# Side-chain replacements in a minibinder against a bacterial DUF4926 domain-containing protein

The binder covered a surface of the bacterial DUF4926 domain-containing protein made of β-strands and neighbouring loops, where leucines and valines lay among polar and acidic side chains. All structures and binding effects described here came from computation rather than measurement.

Target sequence: MNEDIHLLDVVALTENIPDRGLLRGQVGTVVESLGPDVFEVEFVDNDGRTYATVPLKKHQLLVLHYQPA

Starting design, 94 residues: MMSAAAREARRKELIRAYFQSAGESFNNFLRRRGEPESSLFAELEEKYVTGTASDQEVLDTADAGIAMMARLGMDTRPVRQARGAFERRLAKLQ

This is the structural model for those sequences.
């Protein structure tokens, strides 16, 4: 059975990552699986440029399946 | 350094991931409205994983799918973000 997090899932941070200037609730996209509980997550700035690509653990991420309009 | 075979496997993995994610999102939207699930994105996944379409054709099809979702009233912000990452990761394989 697959875990809840898959490649190209959109995710939110569950906690701040001060070293990277990232805040709880900030939204990124899974771009690679690095291990069973570790994912590379891409964050982009307002210009569409990659701001950070950060290895994060499963518990630091919440998958965003639905977003009401 | 990545071999040609490894690049193609990664390309297929990205294509599969995108259309599976978009399909899941669309079918969640349809289910919330009480409508039957659609096989559209599963069919697109199979088409582009097994075919010879260019990256640009695949991305154009992804954009057409998003436009259709938006026309139906779906919030497309997450799928548009995934689409951007999909394009950027495809570009890295060149």

In the starting model, E13 and A17 of binder helix 1 rested against target L7, with A17 also reaching target L8, and binder R10 hydrogen-bonded to the backbone of target V31. Binder helix 4 met target L8, V10, T29, V31 and E42. Each variant was made from, and compared with, the working design, meaning the best design up to that point. Residues belong to the binder unless assigned to the target.

1. The A85→D variant was expected to bind far more weakly than the starting design and was set aside. A85, in helix 4, had rested against target T29, whereas the variant could not be placed reliably on the target. A carboxylate was probably costly to bury in so close a fit.

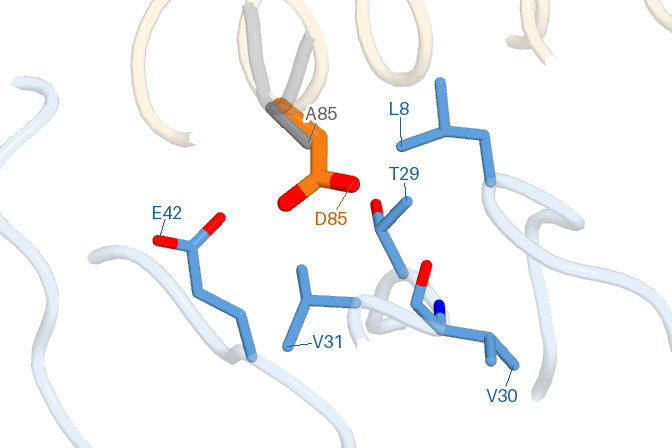
A85→D laid onto the earlier design's pose, with the old side chain in gray, the new one in orange and target L8, T29, V31 and E42 in blue. Here and below, any dashes link polar atoms that lie close in one sampled model; a bond that most other predictions lack is treated as absent in the text.

2. In our computational screen, N28→A, D75→N and F86→L together were predicted to leave binding about unchanged and were not kept. A28 in helix 1 only grazed target Y66, against which N28 had packed. Loop position 75 exchanged a faint contact with target Q67 for one with target Y66, while L86 in helix 4 preserved the packing against target L8.

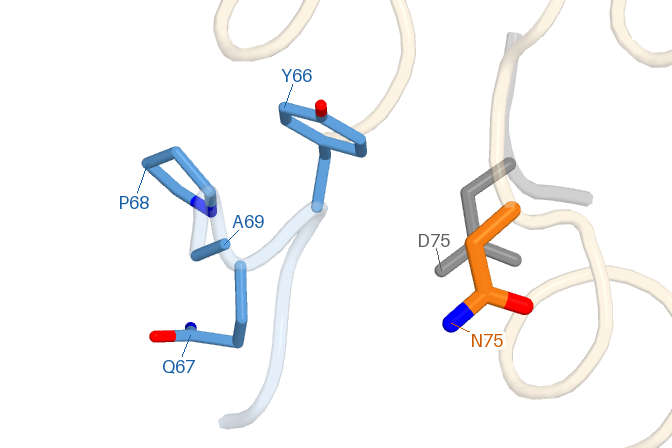
D75→N beside target Y66, Q67, P68 and A69.

3. S21→R amounted to a large predicted gain for binding and entered the working design. S21, in helix 1, had scarcely reached target L8 and D9. The arginine lay against target H6, L8 and D9 and formed a salt bridge with that aspartate. Its reach and charge apparently outweighed two side effects: E24 came close to the like-charged target D9, and N28 stopped packing against target Y66.

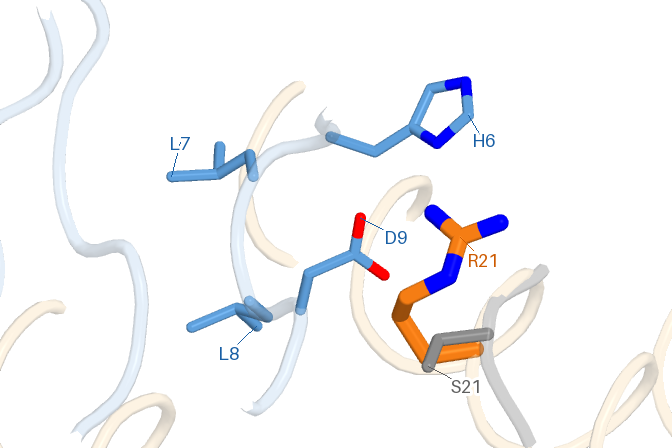
S21→R with target H6, L7, L8 and D9.

4. The R88→Q variant was expected to bind far more weakly than the working design and was discarded. R88, in helix 4, had both packed against target E42 and formed a salt bridge with it. The neutral glutamine hydrogen-bonded to target T50 instead. Neither this bond nor a new one from R21 to the target L7 backbone seemed to make up for the lost charge pair.

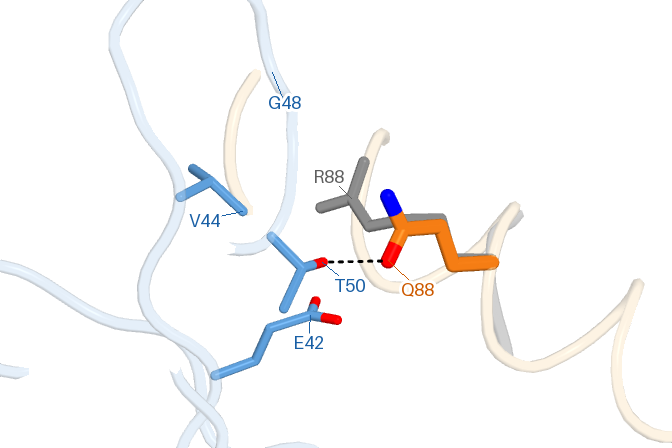
R88→Q near target E42, V44, G48 and T50.

5. In our screen, Y18→F was predicted to leave binding much as it was, and Y18 was retained. Either ring at this helix 1 position lay against target L8, suggesting that the hydroxyl contributed little.

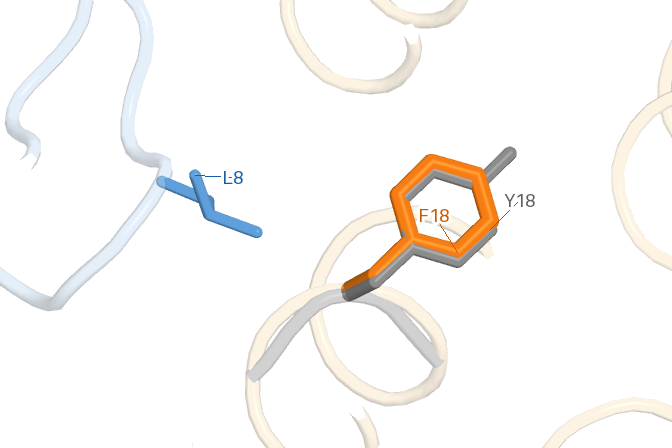
Y18→F beside target L8.

6. We read P78→V, F86→I and R89→K, all in helix 4, as a predicted loss for binding, and none was carried forward. Packing at position 78 moved from target Y66 to target V10, while I86 and K89 kept their predecessors' contacts with target L8 and V31, respectively. Two β-branched residues may have suited the helix poorly, but the loss could not be assigned to any one replacement.

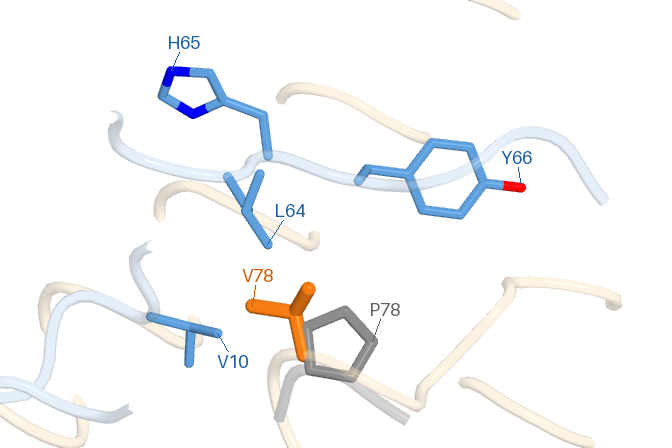
P78→V with target V10, L64, H65 and Y66.

7. The A17→R variant was expected to show far weaker binding and was dropped. The methyl group of A17 had nestled against target L7 and L8, and with arginine no dependable binding arrangement emerged. This nonpolar site presumably could not accommodate a long, charged side chain.

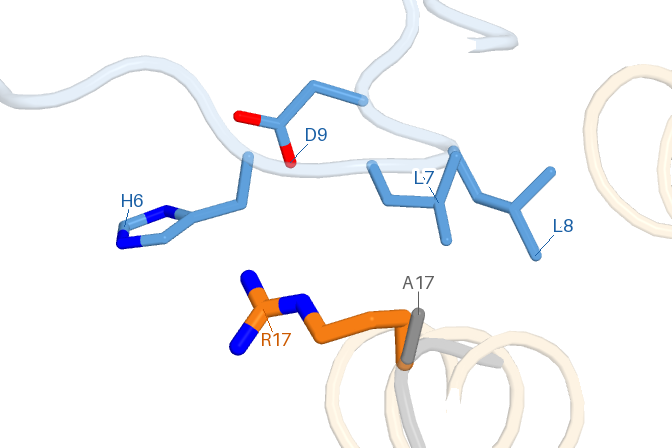
A17→R with target H6, L7, L8 and D9.

8. In the calculations, R21→K was predicted to weaken binding greatly, so R21 stayed. Lysine kept the salt bridge to target D9 but gave up the packing against target H6, L8 and D9. The loss came even though E24 no longer sat near target D9. Positive charge alone thus appeared insufficient, and the broad, flat guanidinium group probably mattered as a packing surface.

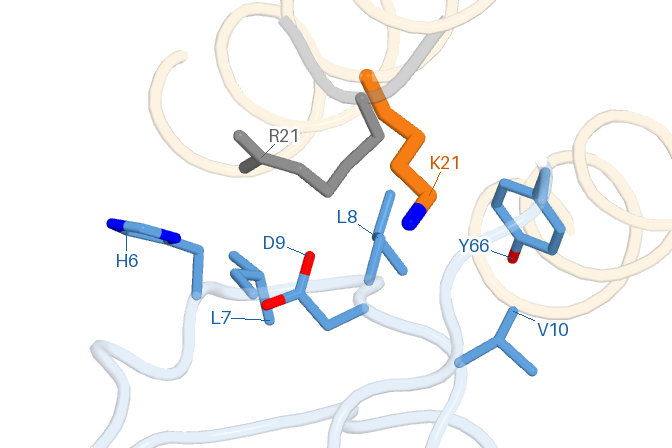
R21→K near target H6, L7, L8, D9 and V10.

9. P78→L represented a predicted gain for binding and joined the working design. Proline had leaned on target Y66, whereas leucine engaged target V10, L64, H65 and Y66. The larger nonpolar side chain seemed to fill the space between strand and loop, more than offsetting the loss of a hydrogen bond from Q81 to the target G28 backbone.

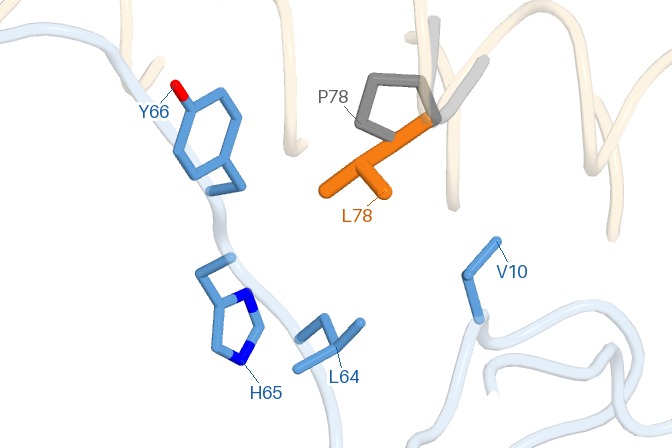
P78→L with target V10, L64, H65 and Y66.

10. The N28→A variant was expected to bind on par with the working design and was not adopted. N28 by now made only glancing contact with target H65, and alanine had no consistent partner, so there was apparently little to lose.

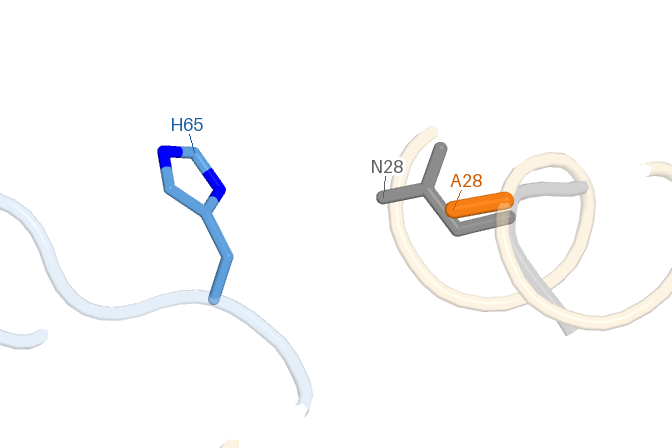
N28→A beside target H65.

11. In our screen, F86→Y was predicted to make little difference to binding, and F86 remained. Both rings rested on target L8, and the added hydroxyl found no evident partner on the target.

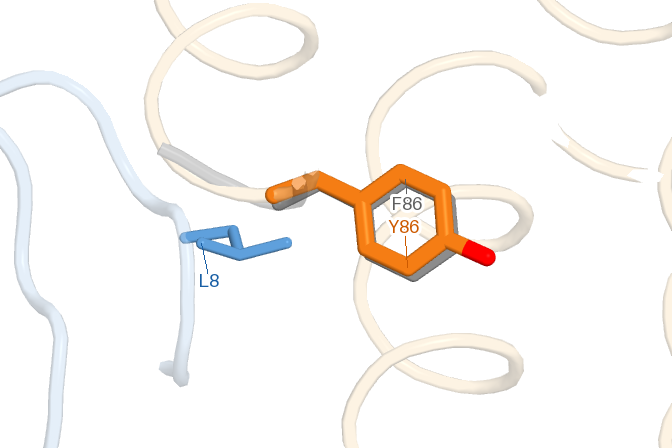
F86→Y beside target L8.

12. Taken together, L78→N, Q81→L and R89→Q in helix 4 were neutral for predicted binding and were not kept. N78 still met target V10 but no longer packed against target L64, H65 and Y66. L81 stayed against target V10 without glutamine's hydrogen bond to target T29, Q89 took over arginine's packing against target V31, and R21 gained a hydrogen bond to the target L7 backbone. A loss at position 78 may have masked a benefit from the other replacements.

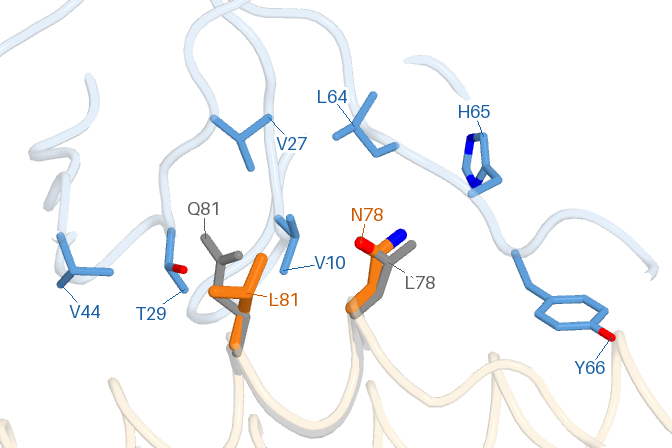
L78→N and Q81→L with target V10, T29, L64, H65 and Y66.

13. The F86→M variant was expected to bind about as well as the working design, which was left unchanged. Methionine only brushed target L8, while the bond from R21 to the target L7 backbone appeared again. Close packing at position 86 therefore seemed dispensable.

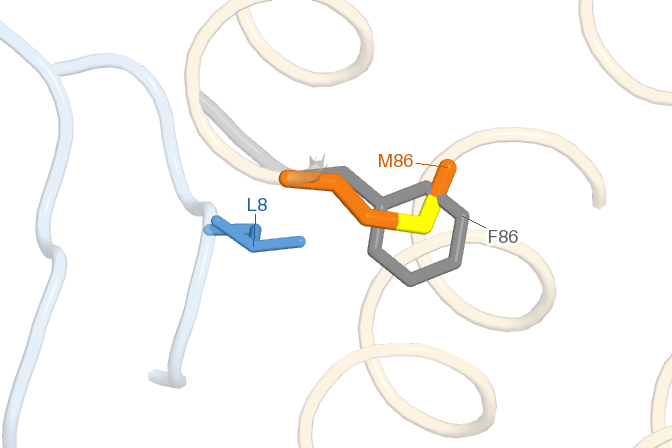
F86→M beside target L8.

14. In the calculations, R77→V was predicted to leave binding about the same and was not taken up. R77, in helix 4, had lain against target Y66 and hydrogen-bonded to it, whereas valine made no lasting contact. R21 again bonded to the target L7 backbone. The interactions of R77 were apparently worth less than the structure suggested.

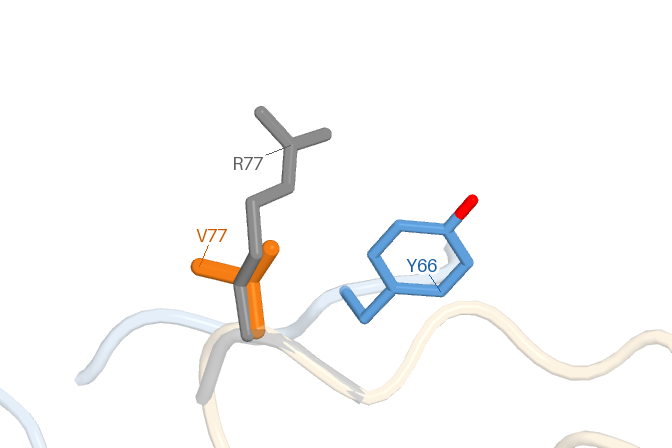
R77→V beside target Y66.

15. We read N28→A, Q81→L and R89→Q as a predicted gain for binding, and all three entered the working design. Position 28 traded a marginal contact with target H65 for one with target Q67. L81 kept the packing against target V10 but lost the hydrogen bond to target T29, and Q89 remained against target V31. R21 gained its bond to the target L7 backbone, as it had in variants that did not improve, so the contacts did not readily explain the result. Since N28→A alone had been neutral, the benefit plausibly came from position 81, position 89 or both, perhaps because leucine better suited the nonpolar target V10.

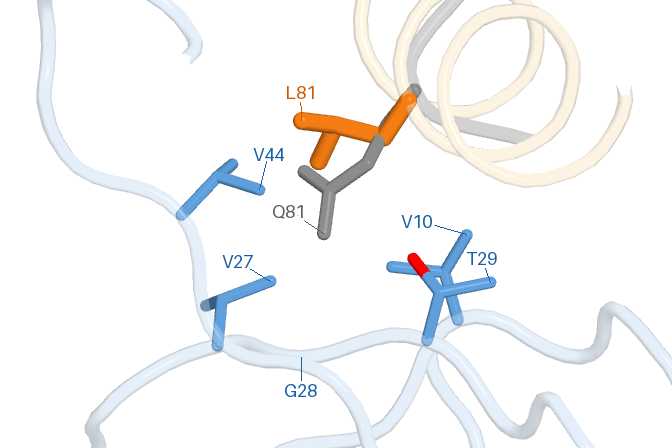
Q81→L with target V10, V27, G28, T29 and V44.

16. The R77→M variant was expected to show binding on par with the working design and was not retained. Methionine lost both the hydrogen bond and the packing with target Y66 and found no stable substitute, again suggesting a minor role for R77.

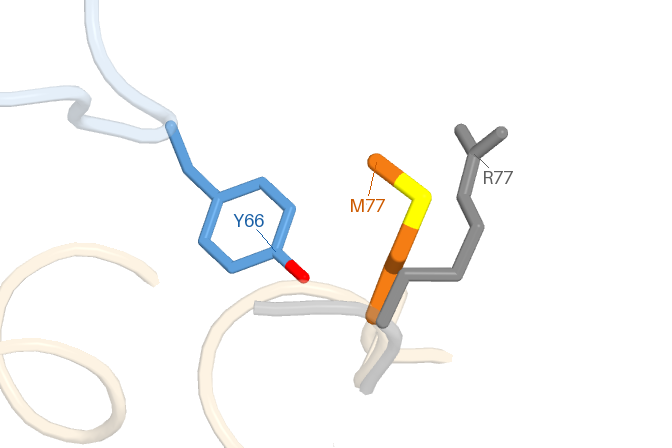
R77→M beside target Y66.

17. In our screen, R21→M, A28→Y and D75→M together were predicted to weaken binding greatly and were rejected. M21 merely skimmed target L8, D9 and V10, lacking arginine's packing, salt bridge and backbone hydrogen bond, although E24 was no longer close to target D9. Y28 gained packing against target Y66, while M75 still lay against that ring but lacked aspartate's hydrogen bond to it. Variants 3 and 8 pointed to position 21 as the likeliest cause, though this variant did not isolate it.

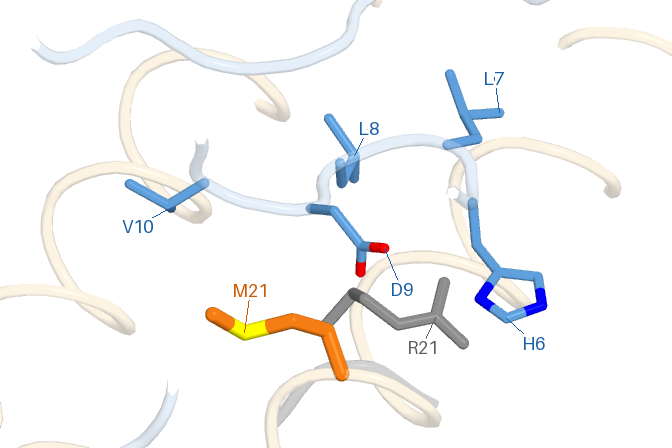
R21→M near target H6, L7, L8, D9 and V10.

18. A85→L amounted to a large predicted loss for binding, and alanine was kept. Leucine reached target L8 and V31 as well as target T29, but R88 ceased to pack against target E42, and Q89 against target V31. The extra bulk probably disturbed the seating of helix 4. Together with A85→D, this suggested room for only a small side chain.

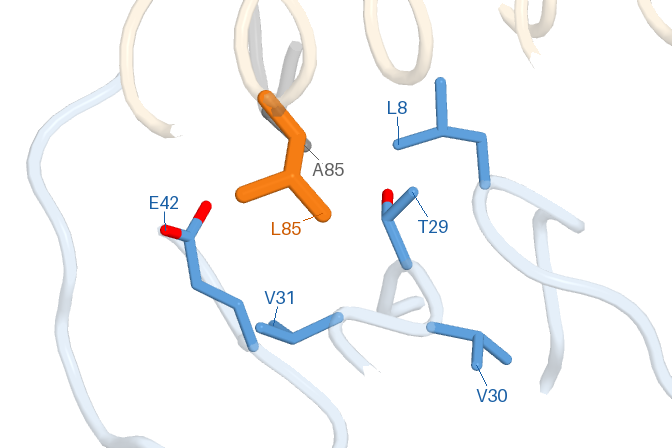
A85→L with target L8, T29, V31 and E42.

19. The A82→F variant was expected to bind much like the working design and was not adopted. A82, in helix 4, had lightly touched target L8, V10 and T29, and phenylalanine packed against the first two. Meanwhile A28 gained packing against target Y66 and D75 lost it. The ring was seemingly accommodated without net benefit.

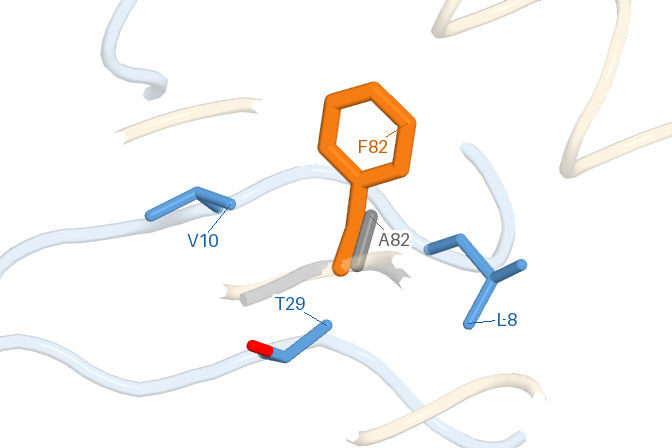
A82→F with target L8, V10 and T29.

The best design overall was variant 15, which carried S21→R, N28→A, P78→L, Q81→L and R89→Q. Its interface was modelled with confidence, and it was predicted to bind far better than the starting design.

Final design: MMSAAAREARRKELIRAYFQRAGESFNAFLRRRGEPESSLFAELEEKYVTGTASDQEVLDTADAGIAMMARLGMDTRLVRLARGAFERQLAKLQ

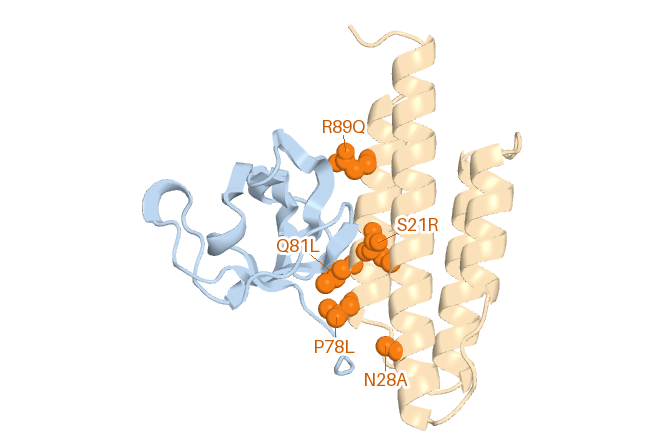
The whole final complex, with the target in pale blue, the binder in pale orange and the side chains that differ from the start as orange spheres.

Overall, the predictions favored a binder that covered the nonpolar target residues L7, L8 and V10 and offered arginines to the nearby acids, with R21 facing target D9 and R88 facing target E42. They favored leucine at position 78, spanning target V10 and the target loop from L64 to Y66, and alanine at the close-fitting positions 17 and 85. L81 and Q89 were favored only as part of a combination. Positions 18, 28, 77, 82 and 86 tolerated the single replacements tried, and added contact did not in itself improve predicted binding. The predictions argued against bulk or charge at positions 17 and 85, and against giving up either salt-bridging arginine, even for lysine at position 21.